Biochemist: The target is cytochrome c from Hyphomicrobiales: MMKFSALLFGALLVATPVTAQQPNRALILECMACHGDDGIAKDKDVPHLAGQSYDYLLRQMRNFQSGKRPHKEMKVMSRLMDDSEMQEIADYYSRLPRDPKS

The starting minibinder is: SADVDYGDSDEGFLRWLIAYMEEIYAWFVSVGTVPPEVLEELAEFIASLRALLGEFEAAAARGGRELTKEEKAARRQVFVRVIDERRRQLALHQ

Backbone model:
Amino acid sequence: MMKFSALLFGALLVATPVTAQQPNRALILECMACHGDDGIAKDKDVPHLAGQSYDYLLRQMRNFQSGKRPHKEMKVMSRLMDDSEMQEIADYYSRLPRDPKS
Amino acid sequence: SADVDYGDSDEGFLRWLIAYMEEIYAWFVSVGTVPPEVLEELAEFIASLRALLGEFEAAAARGGRELTKEEKAARRQVFVRVIDERRRQLALHQ
Repeated sequence: MMKFSALLFGALLVATPVTAQQPNRALILECMACHGDDGIAKDKDVPHLAGQSYDYLLRQMRNFQSGKRPHKEMKVMSRLMDDSEMQEIADYYSRLPRDPKS
Repeated sequence: SADVDYGDSDEGFLRWLIAYMEEIYAWFVSVGTVPPEVLEELAEFIASLRALLGEFEAAAARGGRELTKEEKAARRQVFVRVIDERRRQLALHQ
């Protein structure tokens, strides 16, 4: 079993170099951890993002950031993004196909 | 509370993260099937975060500073790992 302290403590205390990957791909990988590679989330408490409109996705991220839409985890993620990053995420997921078997 | 403004500073982020982890700890206790060694590891991690927060607060000649874009990304990635670990532990012990 991986220790909580070793995993998180090392990452928090060391300023991670930003030169290892392109920002836009790394940004999308952060979202995929919870929302799925294809925008179809596996946890029942995590919404699917695939094929939602660009404007809806962007508005919801801004609403999480401001607190207009409450959500503990999305508030943290969105408050650590700038608007260009939110636009990039909205563009990526809005282009994905919805699950054809709903 | 976990909704207190954590700001764009190391102290603010640590206060929020500690509050979040304490809620996870309480939830794990309430589930009743999480092994004691997992609870102990989580408690030790929370204690480490509190010690780190104390160090930043003790050095508080500096006011909070705005995090760079790269620092914000690093914090997001730490938080994603916290969420993933919580989900993995709950899946293993439910």

Where do they meet?

Structural biologist: The binder's third helix lies across the target's E73, V76, M77 and L80, with the acidic E30, D43, D82 and E85 nearby. Its first helix also reaches that patch, and its second meets the target's N-terminal stretch. All structures and binding changes here are computed by a model, not measured.

Biochemist: What does E41→D + L49→R + V80→P do to the binder?

Structural biologist: It ranks far lower, with no reliable placement on the target. E41 and L49, in helix 2, only graze the target, whereas V80 rests against target E30 and M77. Proline there probably disrupts helix 3, though buried charge from R49 could also matter.

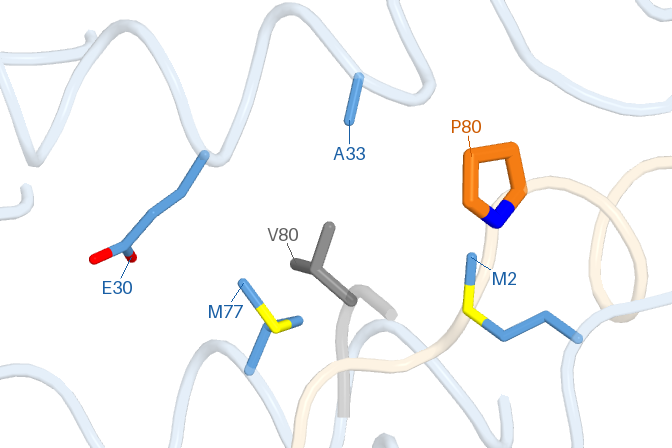
V80→P overlaid on the earlier pose near target E30 and M77, with the old side chain gray, the new one orange and target residues blue. Throughout, dashed lines are the polar contacts of just the one model drawn; the text goes by what most predictions agree on, which may be fewer bonds.

Biochemist: And A73→P + Q77→I + R88→Q?

Structural biologist: That is expected to hurt badly, and the binding mode becomes uncertain. Isoleucine cannot keep Q77's hydrogen bond to target E30, and proline may distort helix 3. R88 has no stable contact to lose.

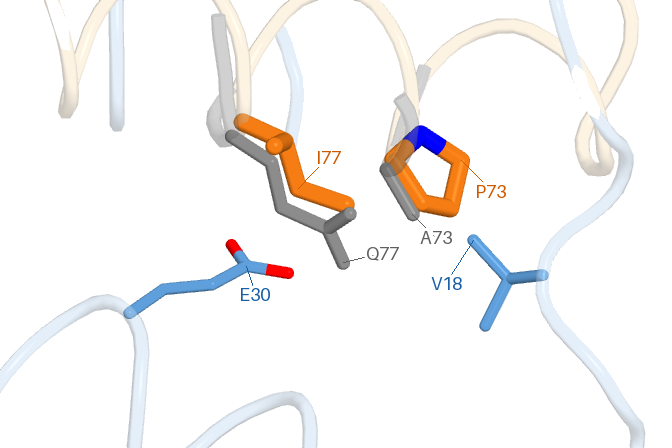
Q77→I and A73→P beside target V18 and E30.

Biochemist: How about D5→I + F79→R + E85→R?

Structural biologist: It scores far below the start, without a dependable pose. Binder F79 covers target E73, V76 and M77, a largely nonpolar surface that probably suits arginine poorly. Binder E85's contact with target F4 is also at stake, while the loop residue D5 is peripheral.

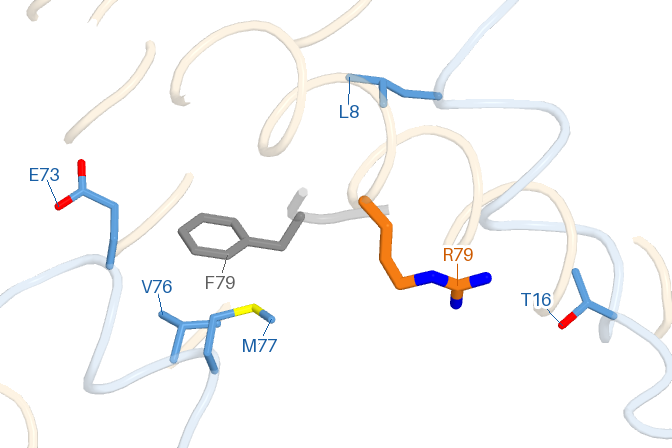
F79→R overlaid on the earlier pose near target E73, V76 and M77.

Biochemist: What about D3→E + F13→R + K72→R?

Structural biologist: This is expected to be a much stronger binder, and it becomes the current lead. Binder K72 simply leans on target L80. Arginine, with its broad charged tip, adds a hydrogen bond to that backbone and salt bridges to target D82 and E85. The pose shifts, bringing binder L17 and Y20 onto target V76. R13 trades target L12 for R79 despite their like charges, and E3 makes no lasting contact. R72 is the likeliest contributor, but it isn't isolated.

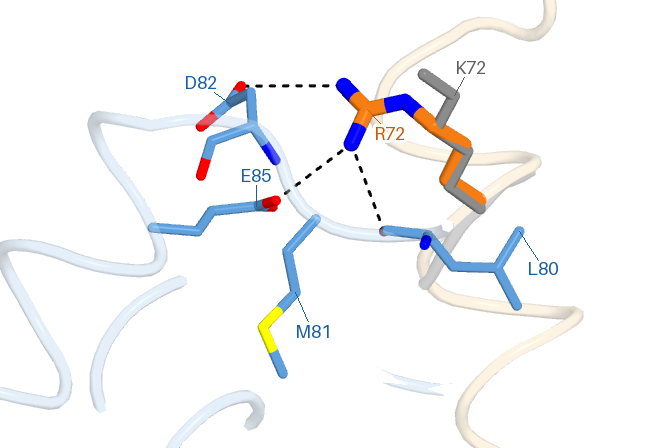
K72→R with target L80, D82 and E85.

Biochemist: On that lead, L17→S + R72→Q + I83→L?

Structural biologist: The set is predicted to be very damaging, leaving no trustworthy complex. Neutral glutamine cannot form R72's salt bridges, serine offers target V76 little nonpolar surface, and leucine reshapes the side chain facing target E73.

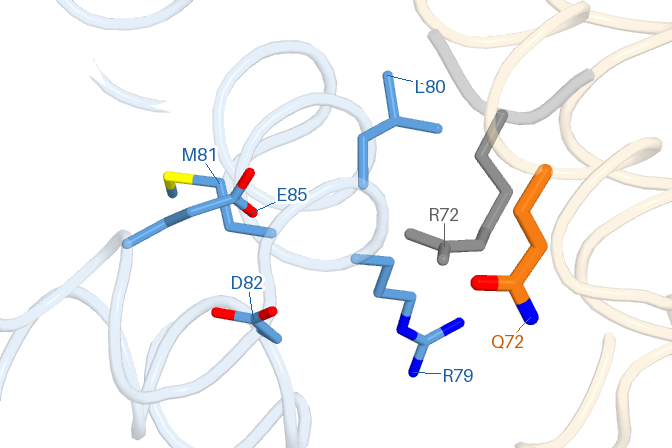
R72→Q near target L80, D82 and E85.

Biochemist: And A2→R + Y20→F + F79→M?

Structural biologist: It ranks far below the current lead. Methionine keeps only target V76 of F79's partners, suggesting that the ring's breadth matters. F20 still touches target K72 and V76, and R2 finds no steady partner.

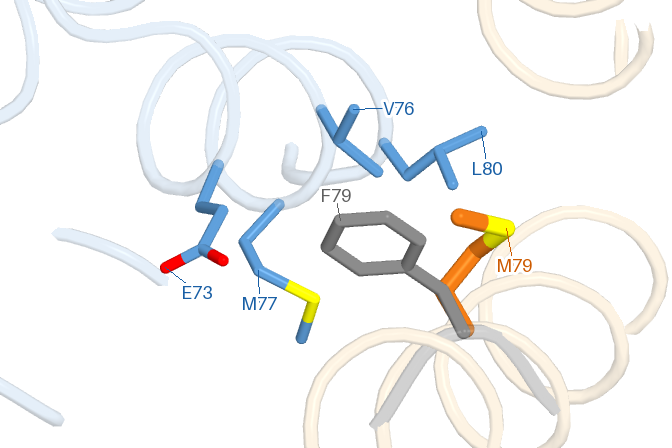
F79→M facing target E73, V76 and M77.

Biochemist: What happens with R13→K + L17→V + R87→Y?

Structural biologist: They are expected to hurt considerably. Tyrosine lies against target D43 and V46 but gives up R87's salt bridges to target D43 and E73. The shorter V17 hardly reaches target V76, while K13 behaves much like arginine.

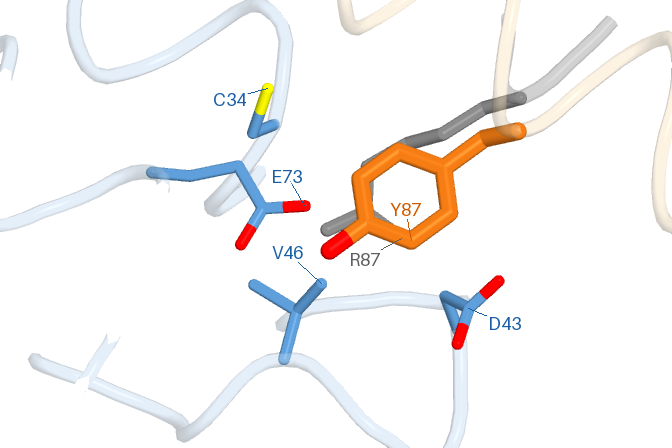
R87→Y among target D43, V46 and E73.

Biochemist: And R75→L + V78→I + A91→R, all in helix 3?

Structural biologist: That is predicted to be advantageous and takes over as the current lead. R91 forms a salt bridge to target D43, where alanine offered nothing, and the shifted pose lets binder R87 reach target D45. L75 keeps the contact with target L80, now leucine against leucine, and I78 has no regular partner. The gains plausibly outweigh binder K69 and R72 loosening from target E85.

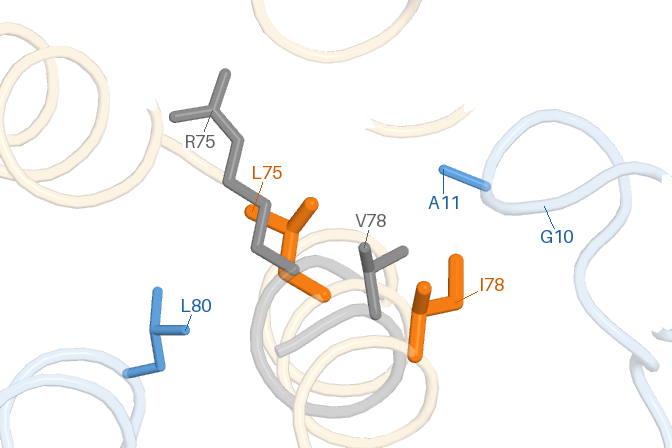
R75→L and V78→I with target A11 and L80.

Biochemist: From there, E41→D + L75→V + F79→L?

Structural biologist: It is expected to be a weaker binder. L79 holds target V76 and M77 but misses E73, and binder Q77 loses its hydrogen bond to target E30 as the pose moves. V75 still meets target L80, and position 41 switches from target L8 to F4. Again, a smaller residue at 79 covers less.

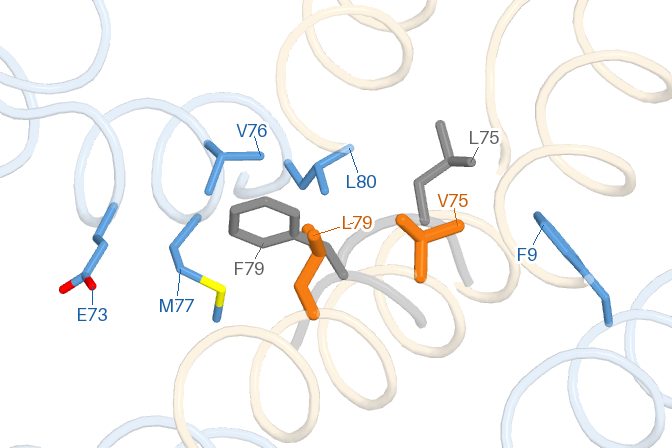
F79→L and L75→V near target V76, M77 and L80.

Biochemist: What of R72→I + L75→M + I83→E?

Structural biologist: This scores well below the current lead. I72 and M75 both touch target L80, but R72's backbone hydrogen bond and its salt bridge to target D82 vanish. E83 also puts negative charge beside target E73, probably a further penalty.

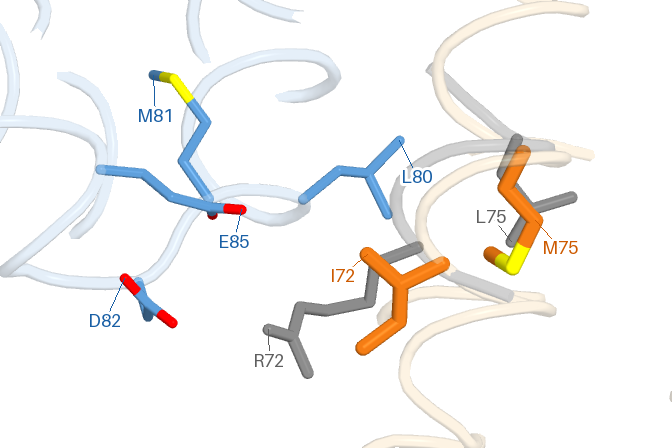
R72→I and L75→M beside target L80 and D82.

Biochemist: And G7→F + R76→K + I83→N?

Structural biologist: That design ranks far lower, and its placement is unreliable. Binder R76 bridges target E30 and E85, hydrogen-bonds to the L80 backbone and lies along M77 and M81. Lysine keeps the charge but probably cannot span that network. The changes at G7, whose backbone bonds to target R79, and at I83 could contribute too.

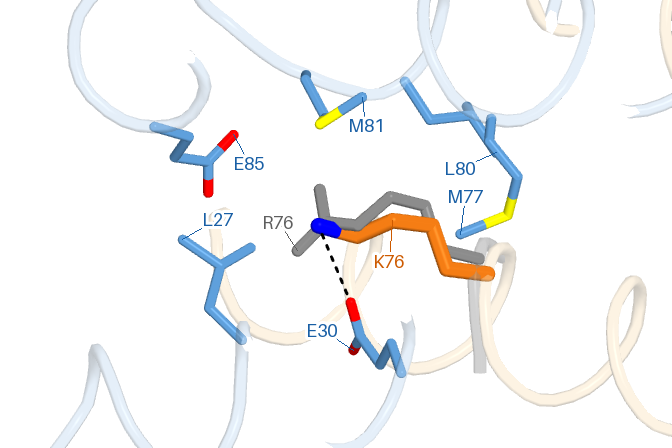
R76→K among target E30, M77, L80 and E85.

Biochemist: How does W16→Y + K69→N + R87→H fare?

Structural biologist: It is predicted to be tolerated, roughly level with the current lead, which stays. Y16 retains target K75 and V76, and K69 has little contact to lose. H87 drops the salt bridges but hydrogen-bonds to target E73, unlike the earlier tyrosine. That bond, or R91 still being available for target D43, may cushion the loss.

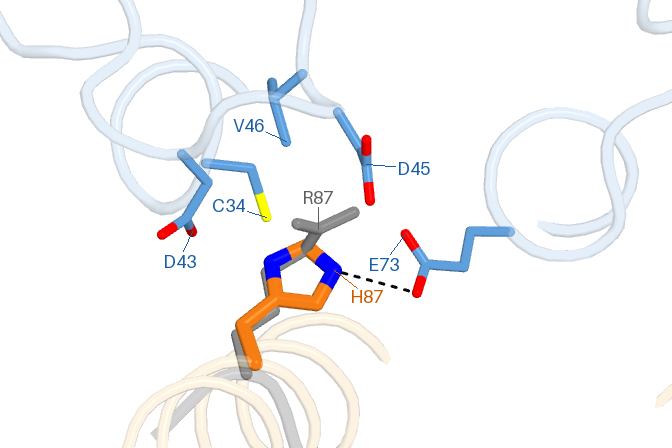
R87→H near target D43, D45 and E73.

Biochemist: And S48→M + K69→N + R72→I?

Structural biologist: Here the mutations are expected to hurt a great deal. M48 makes no stable contact, and N69 also appears in the tolerated design, so suspicion falls on I72. It lacks arginine's bonds to target L80 and D82, and binder L75 slips off target L80 as well.

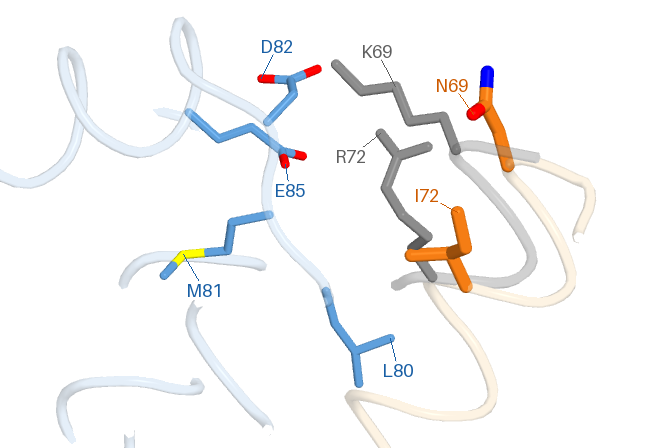
R72→I and K69→N near target L80, D82 and E85.

Biochemist: What about G7→Q + A74→M + R76→V?

Structural biologist: It scores far below the current lead. Valine still touches target E30, M77 and L80, but all of R76's polar bonds disappear, along with binder Q77's bond to target E30. Q7 preserves the backbone bond to target R79 and M74 has no steady partner, so position 76 is the probable cause.

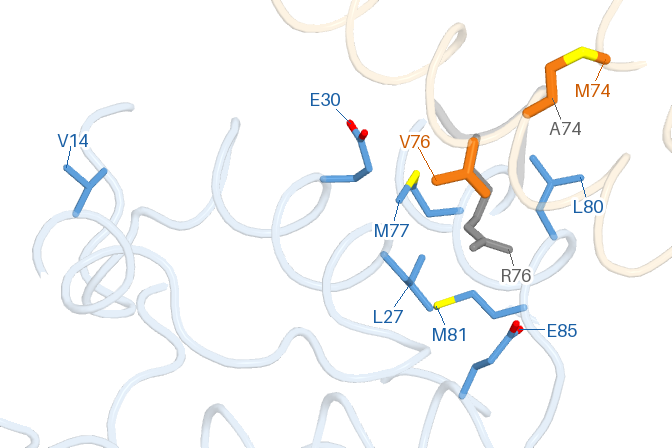
R76→V and A74→M with target E30, M77, L80 and E85.

Biochemist: And W16→P + Y20→R + R76→M?

Structural biologist: This is predicted to be severely damaging, with no credible pose. Methionine cannot make R76's salt bridges. Proline probably disturbs helix 1, and both aromatic rings facing target K72 and V76 are gone, so the blame cannot be divided.

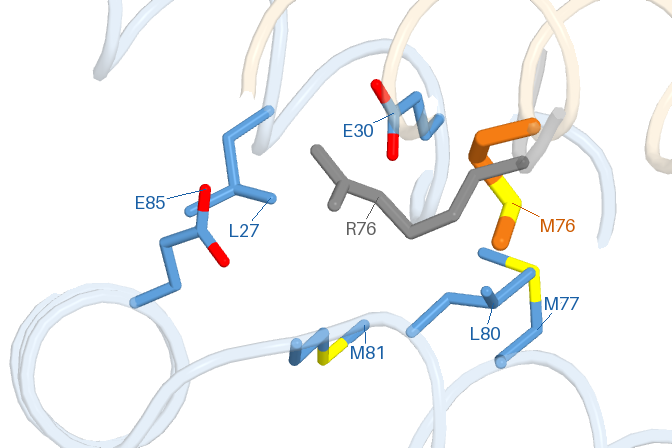
R76→M overlaid on the earlier pose near target E30, L80 and E85.

Biochemist: What does R13→L + F45→W + R72→I give?

Structural biologist: It ranks lower. I72 again forfeits the polar bonds to target L80 and D82, while W45, in helix 2, finds no lasting partner. L13 touches target R79 and L80 without charge repulsion, and binder D10 gains a salt bridge to target R79. That may explain why the drop is milder than in the other I72 designs.

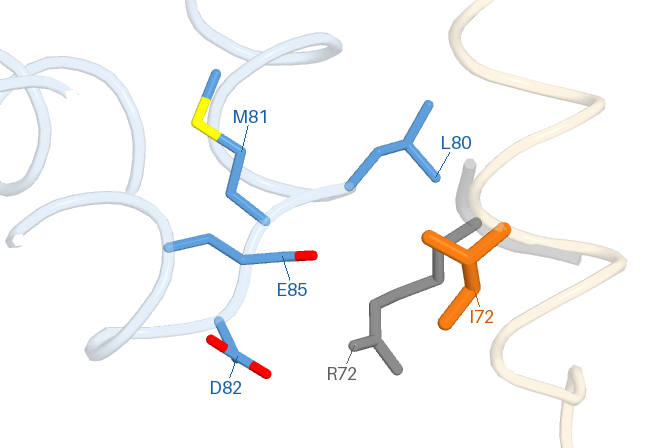
R72→I beside target L80 and D82.

Biochemist: And Y20→R + V80→E + R81→Q?

Structural biologist: It is expected to be a much weaker binder. R20 sits by target K72 and E80 by target E30, so both probably face repulsion. Binder L17 also leaves target V76, and Q81's new contacts with target M2 and F4 apparently cannot compensate.

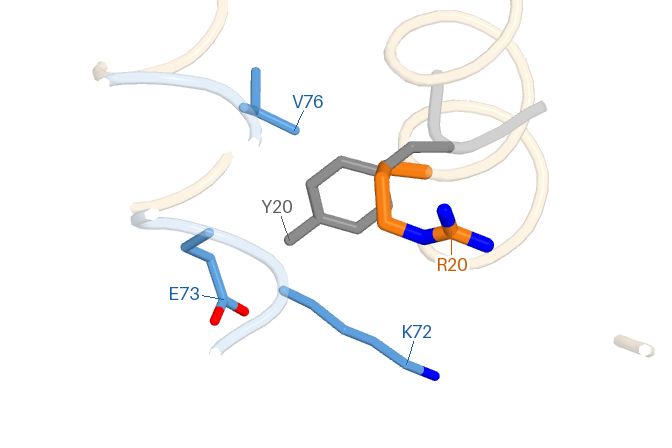
Y20→R facing target K72, E73 and V76.

Biochemist: Which design is best overall?

Structural biologist: The one carrying D3→E + F13→R + K72→R + R75→L + V78→I + A91→R. It ranks far higher than the start, with a confidently predicted interface: SAEVDYGDSDEGRLRWLIAYMEEIYAWFVSVGTVPPEVLEELAEFIASLRALLGEFEAAAARGGRELTKEERAALRQIFVRVIDERRRQLRLHQ

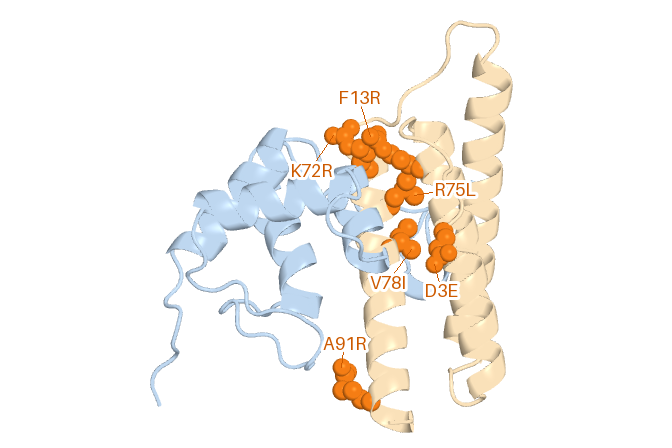
The final complex, with the target pale blue, the binder pale orange and side chains that differ from the start as orange spheres.

Biochemist: So what does this target want from a binder?

Structural biologist: The predictions favor nonpolar contact at the center and arginines toward the surrounding acids, though every design changes several residues together. On helix 3, they favor R72 and R76 for the target's L80 backbone, D82, E30 and E85, with Q77 also bonding to E30. F79 suits the target's E73, V76 and M77, supported by nonpolar binder residues at 75, 80 and 83. Binder R86, R87 and R91 serve the target's E73, D43 and D45, with histidine apparently acceptable at 87. On helix 1, aromatics at 16 and 20 and leucine at 17 cover target V76.

The designs argue against prolines in these helices, replacing R72 or R76, shrinking or charging F79, and placing acids beside target E30 or E73 or a positive charge beside target K72.